# Fitting a minibinder to a strand edge of stromal cell-derived factor 2

An exposed strand poses a mixed chemical problem: its backbone offers hydrogen bonds, while its side chains may be oily or charged. This site on mouse stromal cell-derived factor 2 combined all three, and any polar group a binder covered had to give up water.

Target sequence: SNMAVVTCGSVVKLLNTRHNVRLHSHDVRYGSGSGQQSVTGVTSVDDSNSYWRIRGKTATVCERGTPIKCGQPIRLTHINTGRNLHSHHFTSPLSGNQEVSAFGEEGEGDYLDDWTVLCNGPYWVRDGEVRFKHSSTDVLLSVTGEQYGRPISGQKEVHGMAQPSQNNYWKAMEGIFMKPSELLRAEVHHAEL

Starting minibinder, 63 residues: MRKRIERLLAELPDDSEDREEAIRVVFEIVGRLMPDVDPDDLEPDPEILRRALREARRRRRRR

Here is the predicted structure of the unmutated complex.
Amino acid sequence: SNMAVVTCGSVVKLLNTRHNVRLHSHDVRYGSGSGQQSVTGVTSVDDSNSYWRIRGKTATVCERGTPIKCGQPIRLTHINTGRNLHSHHFTSPLSGNQEVSAFGEEGEGDYLDDWTVLCNGPYWVRDGEVRFKHSSTDVLLSVTGEQYGRPISGQKEVHGMAQPSQNNYWKAMEGIFMKPSELLRAEVHHAEL
Amino acid sequence: MRKRIERLLAELPDDSEDREEAIRVVFEIVGRLMPDVDPDDLEPDPEILRRALREARRRRRRR
């Protein structure tokens, strides 16, 4: 049977499996730290600000339909604002962990937008849990339960942490996936042999 | 894409009246999120179909 993989060009929501929140952003900036666009976790399953496009790492083009390998660096571009999931050595507002923000314009930012996909096997499979490691600083995209008050009351802090735990597993949800190309589909099949 | 969506929707608990509206909702979602992509190159997650059914039900209740 064919392996159901996640591919470049796909648009997904990203669910933190322990805290049951989806990665969210909108044009509200942090009042501290970087001052960049906030990234949070939301509980609403119908939230339109939770869609992210999967792209290759900074300064590369990953052809649409290319399966994402475990260990591959990627960018995650917020559909509604065009800013990329991003991190730098700033302190997050609630937990004091590493700030995670959205940065750039029209899908272009800098190398701090790169996240390495960590998973078991050769490819990121649909319905599989993965971690996202910030490629430059090695923190893992995480949620630990801290919630914001006004004006974004009820949203959870998303931040970077060095230690692997149940807090840094994510799953692609409600995706619109690019079909793997026929050539790349054949390569996935060959790897199984 | 349309026939695959129809097949998957038939397997979900739904009101048959809502299926056609849900198909329209799926194409609206796809068109907004991926406007430059041929729908035949896409594979929507079953969760997108469930979202579309919820929206179709909401639209029917407003009428």

Every structure, gain, loss and neutral effect described here was a computational estimate, not a measurement.

At the start, binder Leu33, Met34 and Leu42 covered a nonpolar patch formed by target Val11, Tyr51, Ile176 and Met178. Binder Asp41, Glu43 and Asp45 paired backbone to backbone with target Lys179, Phe177 and Gly175, while binder Arg54 and Arg58 formed salt bridges with target Asp46. Each step mutated the incumbent, the best design so far, and mutations were kept only if they came out ahead.

## The loop after helix 2 and its flanks

Step 1 introduced M34I, and predicted binding was essentially unchanged. In this binder loop, methionine had touched target Val11, Ile176 and Met178. The shorter isoleucine no longer reached Met178, suggesting that this contact was dispensable.

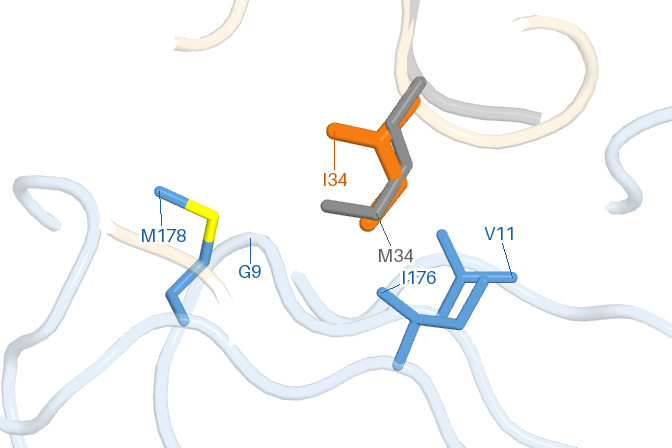
Binder mutation M34I, with the old side chain gray, the new one orange, and target Val11, Ile176 and Met178 blue. Each close-up shows one of several predicted models, with close polar atoms joined by dashes; a bond that most other predictions lack is treated as absent in the text.

Step 2 paired V30Y with M34W and came out far behind in the prediction. Binder Val30, in helix 2, had rested against target Ile176. The mutant could not be placed reliably, so crowding by the larger rings was only a possible explanation.

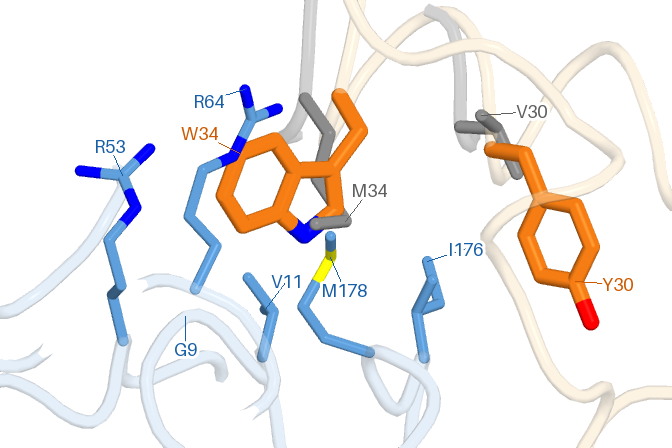
V30Y and M34W, with target Val11, Arg53, Ile176 and Met178.

Step 3, D36W with E47N, reduced predicted binding. Binder loop residue Asp36 had grazed target Arg64, and tryptophan found no lasting partner. In helix 3, binder Asn47 kept target Glu174 and added Met173, while binder Arg51 lost its hydrogen bond to target Tyr51. These shifts did not single out either mutation.

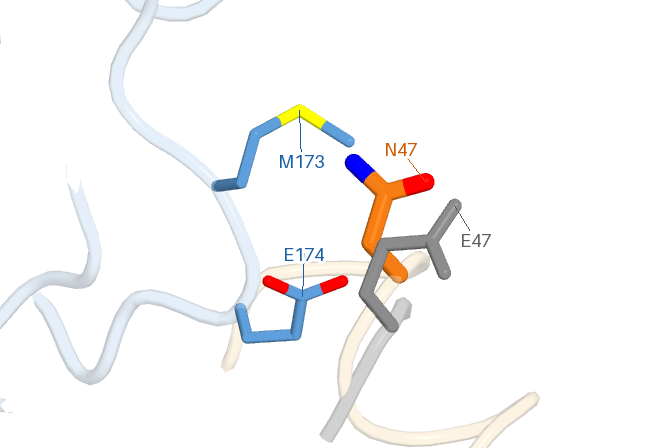
E47N beside target Met173 and Glu174.

## The paired strand and its surroundings

In step 4, L33V and E43W greatly reduced predicted binding. Binder Leu33, in helix 2, had lain against target Val11 and Tyr51, and binder Glu43, in the strand, had formed a salt bridge with target Arg126. No dependable arrangement emerged for the mutant. Valine's weaker helix preference or tryptophan's bulk could have been responsible.

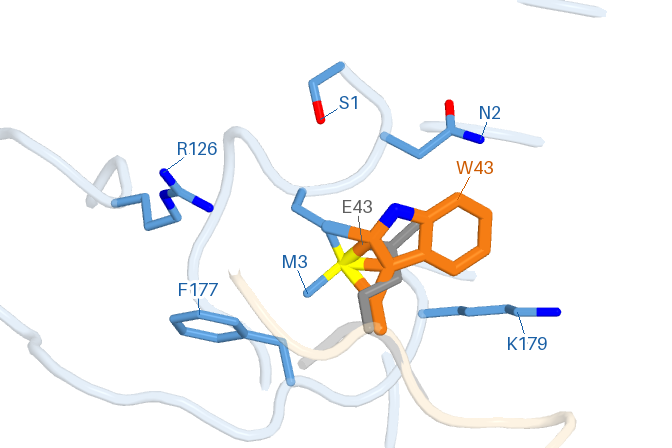
E43W, with target Arg126, Phe177 and Lys179.

Step 5 made D45S alone, which came out ahead in the prediction and entered the incumbent. In the loop after the binder's strand, serine kept aspartate's hydrogen bonding to target Gly175, although it lost the bond to the backbone of target Glu174. Removing a negative charge beside that glutamate plausibly relieved repulsion and lowered the cost of shedding water.

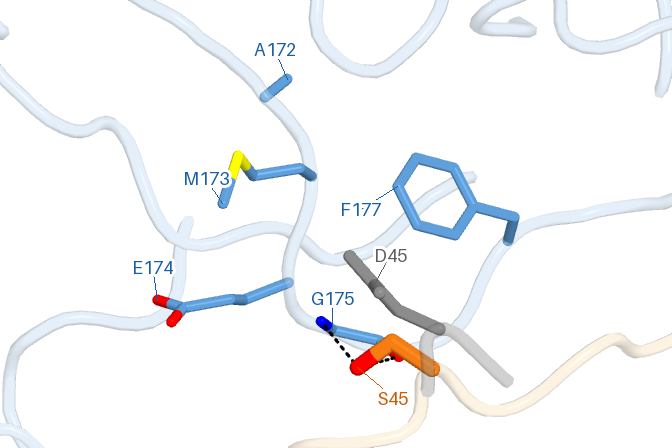
D45S alongside target Met173, Glu174, Gly175 and Phe177.

## The nonpolar patch and its rim

Step 6 combined L33M and M34F; predicted binding improved slightly, and both were carried forward. Binder Met33 touched target Val11 and Tyr51, whereas the incumbent's leucine had touched Tyr51 and Ile176. Binder Phe34 kept methionine's partners. The pair may have filled the patch more snugly, but neither mutation was tested alone.

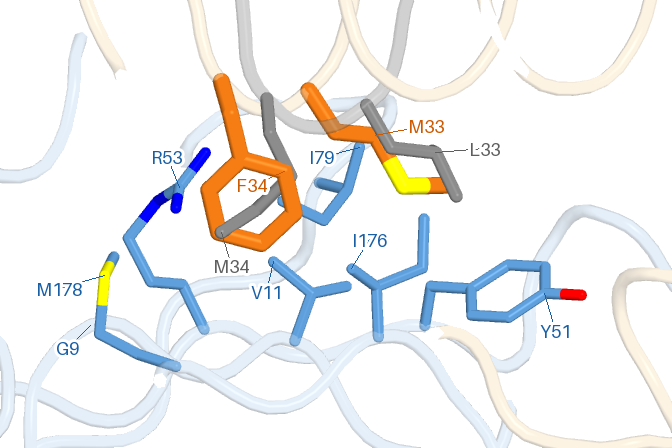
L33M and M34F, with target Val11, Tyr51, Ile176 and Met178.

With F34P and E47S, step 7 fell far behind in the prediction. Binder Pro34 left the patch for target Arg64. Binder Ser47 lacked the salt bridge to target Lys13 and the hydrogen bonds to target Tyr51 and Gly175 that glutamate had by then acquired. Proline may have distorted the loop, since neighbouring Met33 also lost contacts, though the two effects could not be separated.

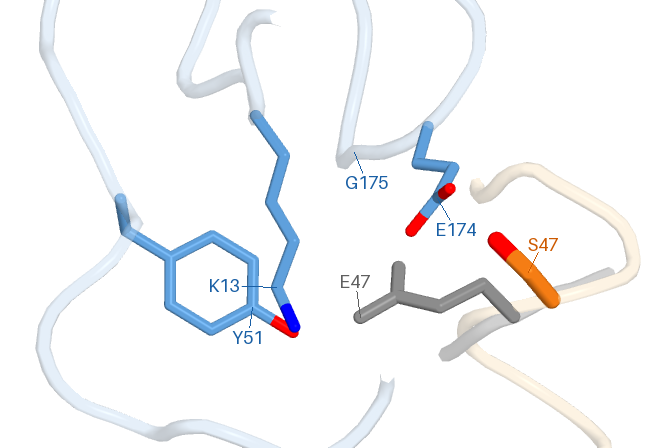
E47S, with target Lys13, Tyr51, Glu174 and Gly175.

Step 8 brought E43V and I48V, leaving predicted binding about the same. Binder Val43 gave up the salt bridge to target Arg126 but kept its backbone pairing with Phe177, which perhaps mattered more. In helix 3, binder Val48 lost target Tyr51 while still meeting Gly175 and Ile176.

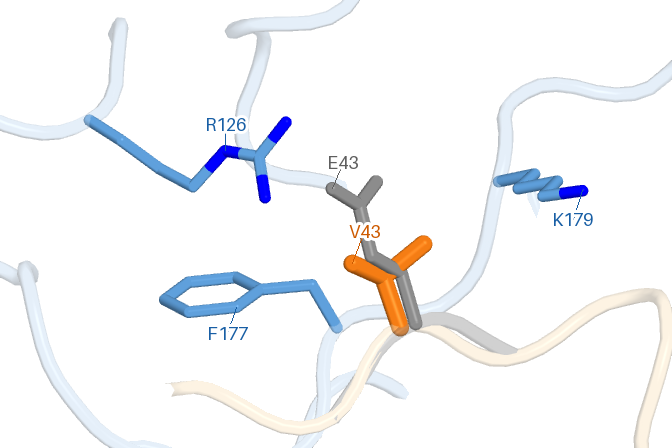
E43V near target Arg126, Phe177 and Lys179.

F34I and L42W, in step 9, came out level in the prediction. Binder Ile34 retained phenylalanine's partners, while binder Trp42 held target Ile176 but lost Met178. The patch apparently accepted more than one nonpolar covering.

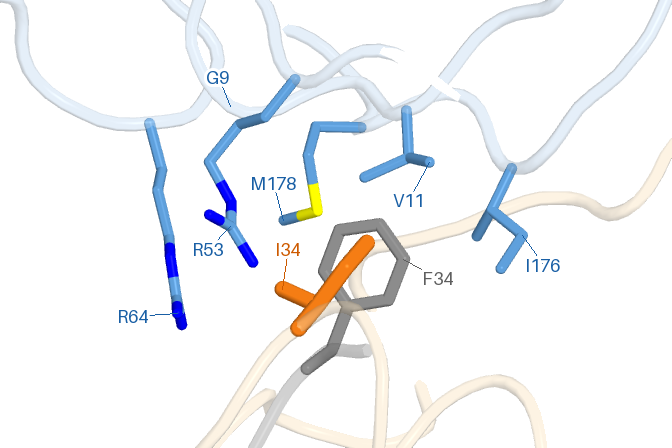
F34I, with target Val11, Ile176 and Met178.

Step 10 tried V37E and E43Q, and predicted binding hardly moved. Binder Glu37, in the loop, kept valine's contact with target Met178 and added a salt bridge to Arg64. Binder Gln43 replaced the salt bridge to target Arg126 with a hydrogen bond. The changes may have cancelled, or each may have counted for little.

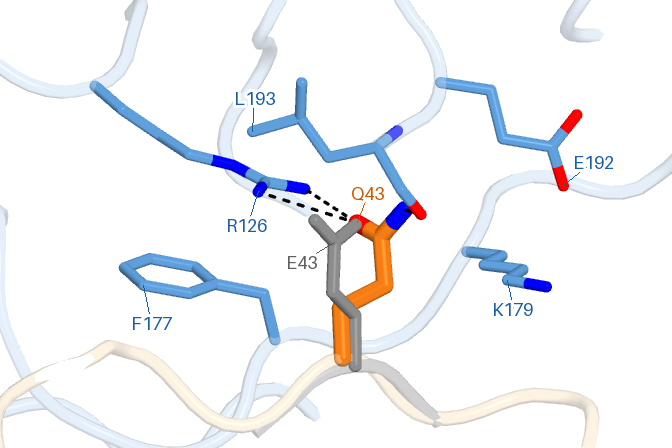
E43Q among target Arg126, Phe177, Lys179 and Leu193.

After F34Q and D40E in step 11, predicted binding was about unchanged. Binder Gln34 lost target Met178 but still touched Val11 and Ile176, and it hydrogen-bonded to target Arg53 and the backbones of Gly9 and Ile176. Those bonds probably offset the cost of burying an amide. Binder Glu40 preserved aspartate's backbone bond to target Lys179.

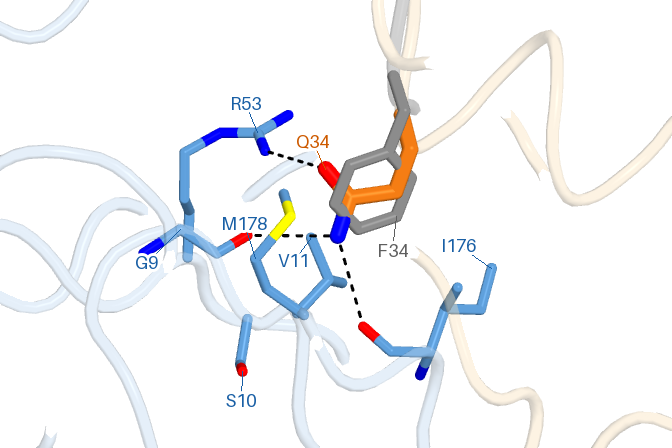
F34Q, with target Gly9, Val11, Arg53 and Ile176.

Step 12, F34M plus L42E, came out behind in the prediction. Binder Met34 kept phenylalanine's partners, whereas binder Glu42 lost target Met178, and the adjacent Glu43 lost its salt bridge. Tryptophan at position 42 had shown those same losses in a neutral step, so a charge against the oily patch was the likelier cause, although F34M could have contributed.

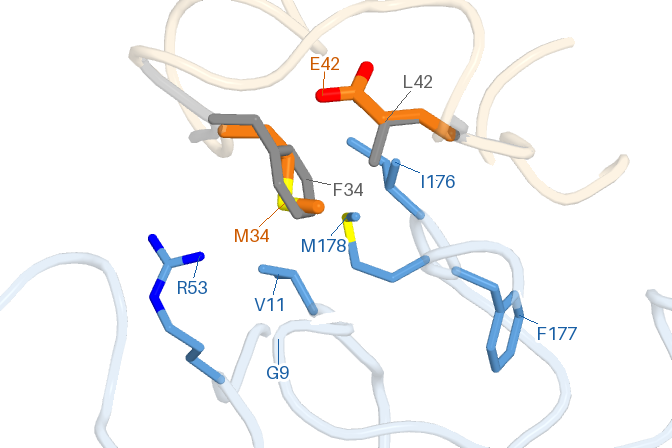
F34M and L42E, with target Val11, Ile176, Phe177 and Met178.

## The polar flanks and helix 3

Step 13 joined D36Q to E43M and roughly tied with the incumbent in the prediction. Binder Gln36, like aspartate, only brushed target Arg64. Binder Met43 exchanged the salt bridge for contacts with target Asn2 and Lys179 while keeping its backbone pairing, again suggesting that the charge was optional.

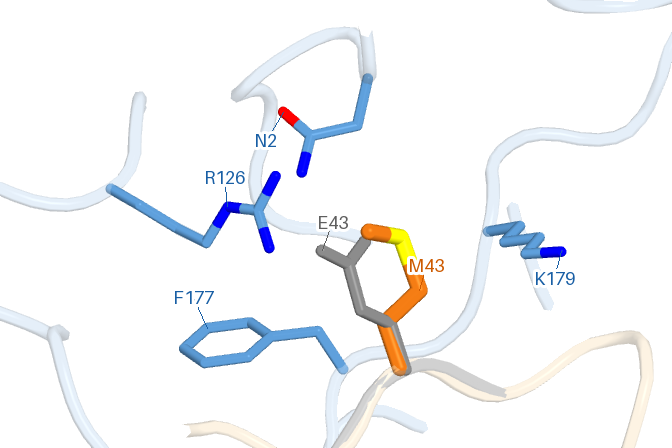
E43M beside target Asn2, Arg126, Phe177 and Lys179.

In step 14, E47Q and R51S came out slightly ahead in the prediction, and both were kept. Binder Gln47 gave up glutamate's links to target Lys13, Tyr51 and Gly175 and lay against Met173 and Glu174. Binder Ser51 hydrogen-bonded to target Asp46, whereas arginine had engaged target Tyr51. Less negative charge near target Glu174 may have helped, but the credit belonged to the pair.

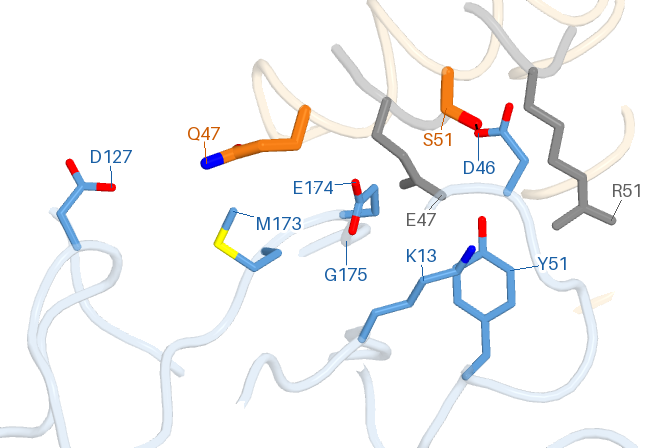
E47Q and R51S, with target Lys13, Asp46, Tyr51, Met173 and Glu174.

## The whole interface

The best design carried L33M, M34F, D45S, E47Q and R51S. It came out far ahead of the start in the prediction, with a confidently modelled interface.

Final sequence: MRKRIERLLAELPDDSEDREEAIRVVFEIVGRMFPDVDPDDLEPSPQILRSALREARRRRRRR

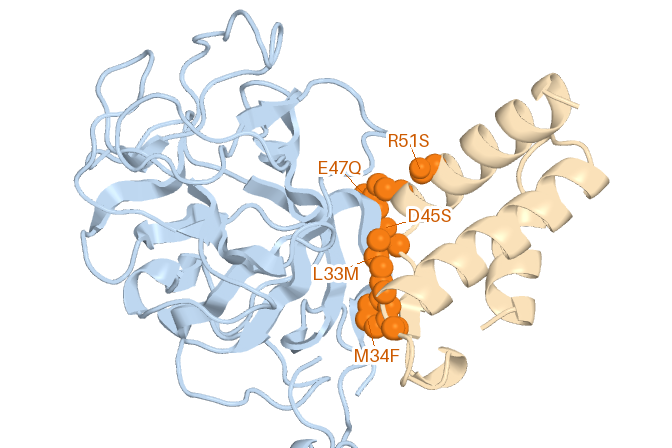
The final complex, with the target pale blue, the binder pale orange, and side chains that differ from the start as orange spheres.

The predictions favored a binder whose positions 41, 43 and 45 paired with the target's backbone, and whose nonpolar side chains at 33, 34, 42 and 48 covered target Val11, Tyr51, Ile176 and Met178. Binder Met33 with Phe34 had a slight edge, though position 34 also accommodated isoleucine or a hydrogen-bonded glutamine, and position 43 accepted several uncharged residues. Near target Glu174, neutral polar side chains were preferred: serine at binder position 45 and, less certainly, glutamine at 47. Binder Ser51 and the unmutated Arg54 and Arg58 engaged target Asp46.

The predictions argued against aspartate at binder position 45. They also cast doubt on glutamate at 42, proline at 34, large aromatics at both 30 and 34, and valine at 33 with tryptophan at 43, although each of those warnings rested on paired mutations.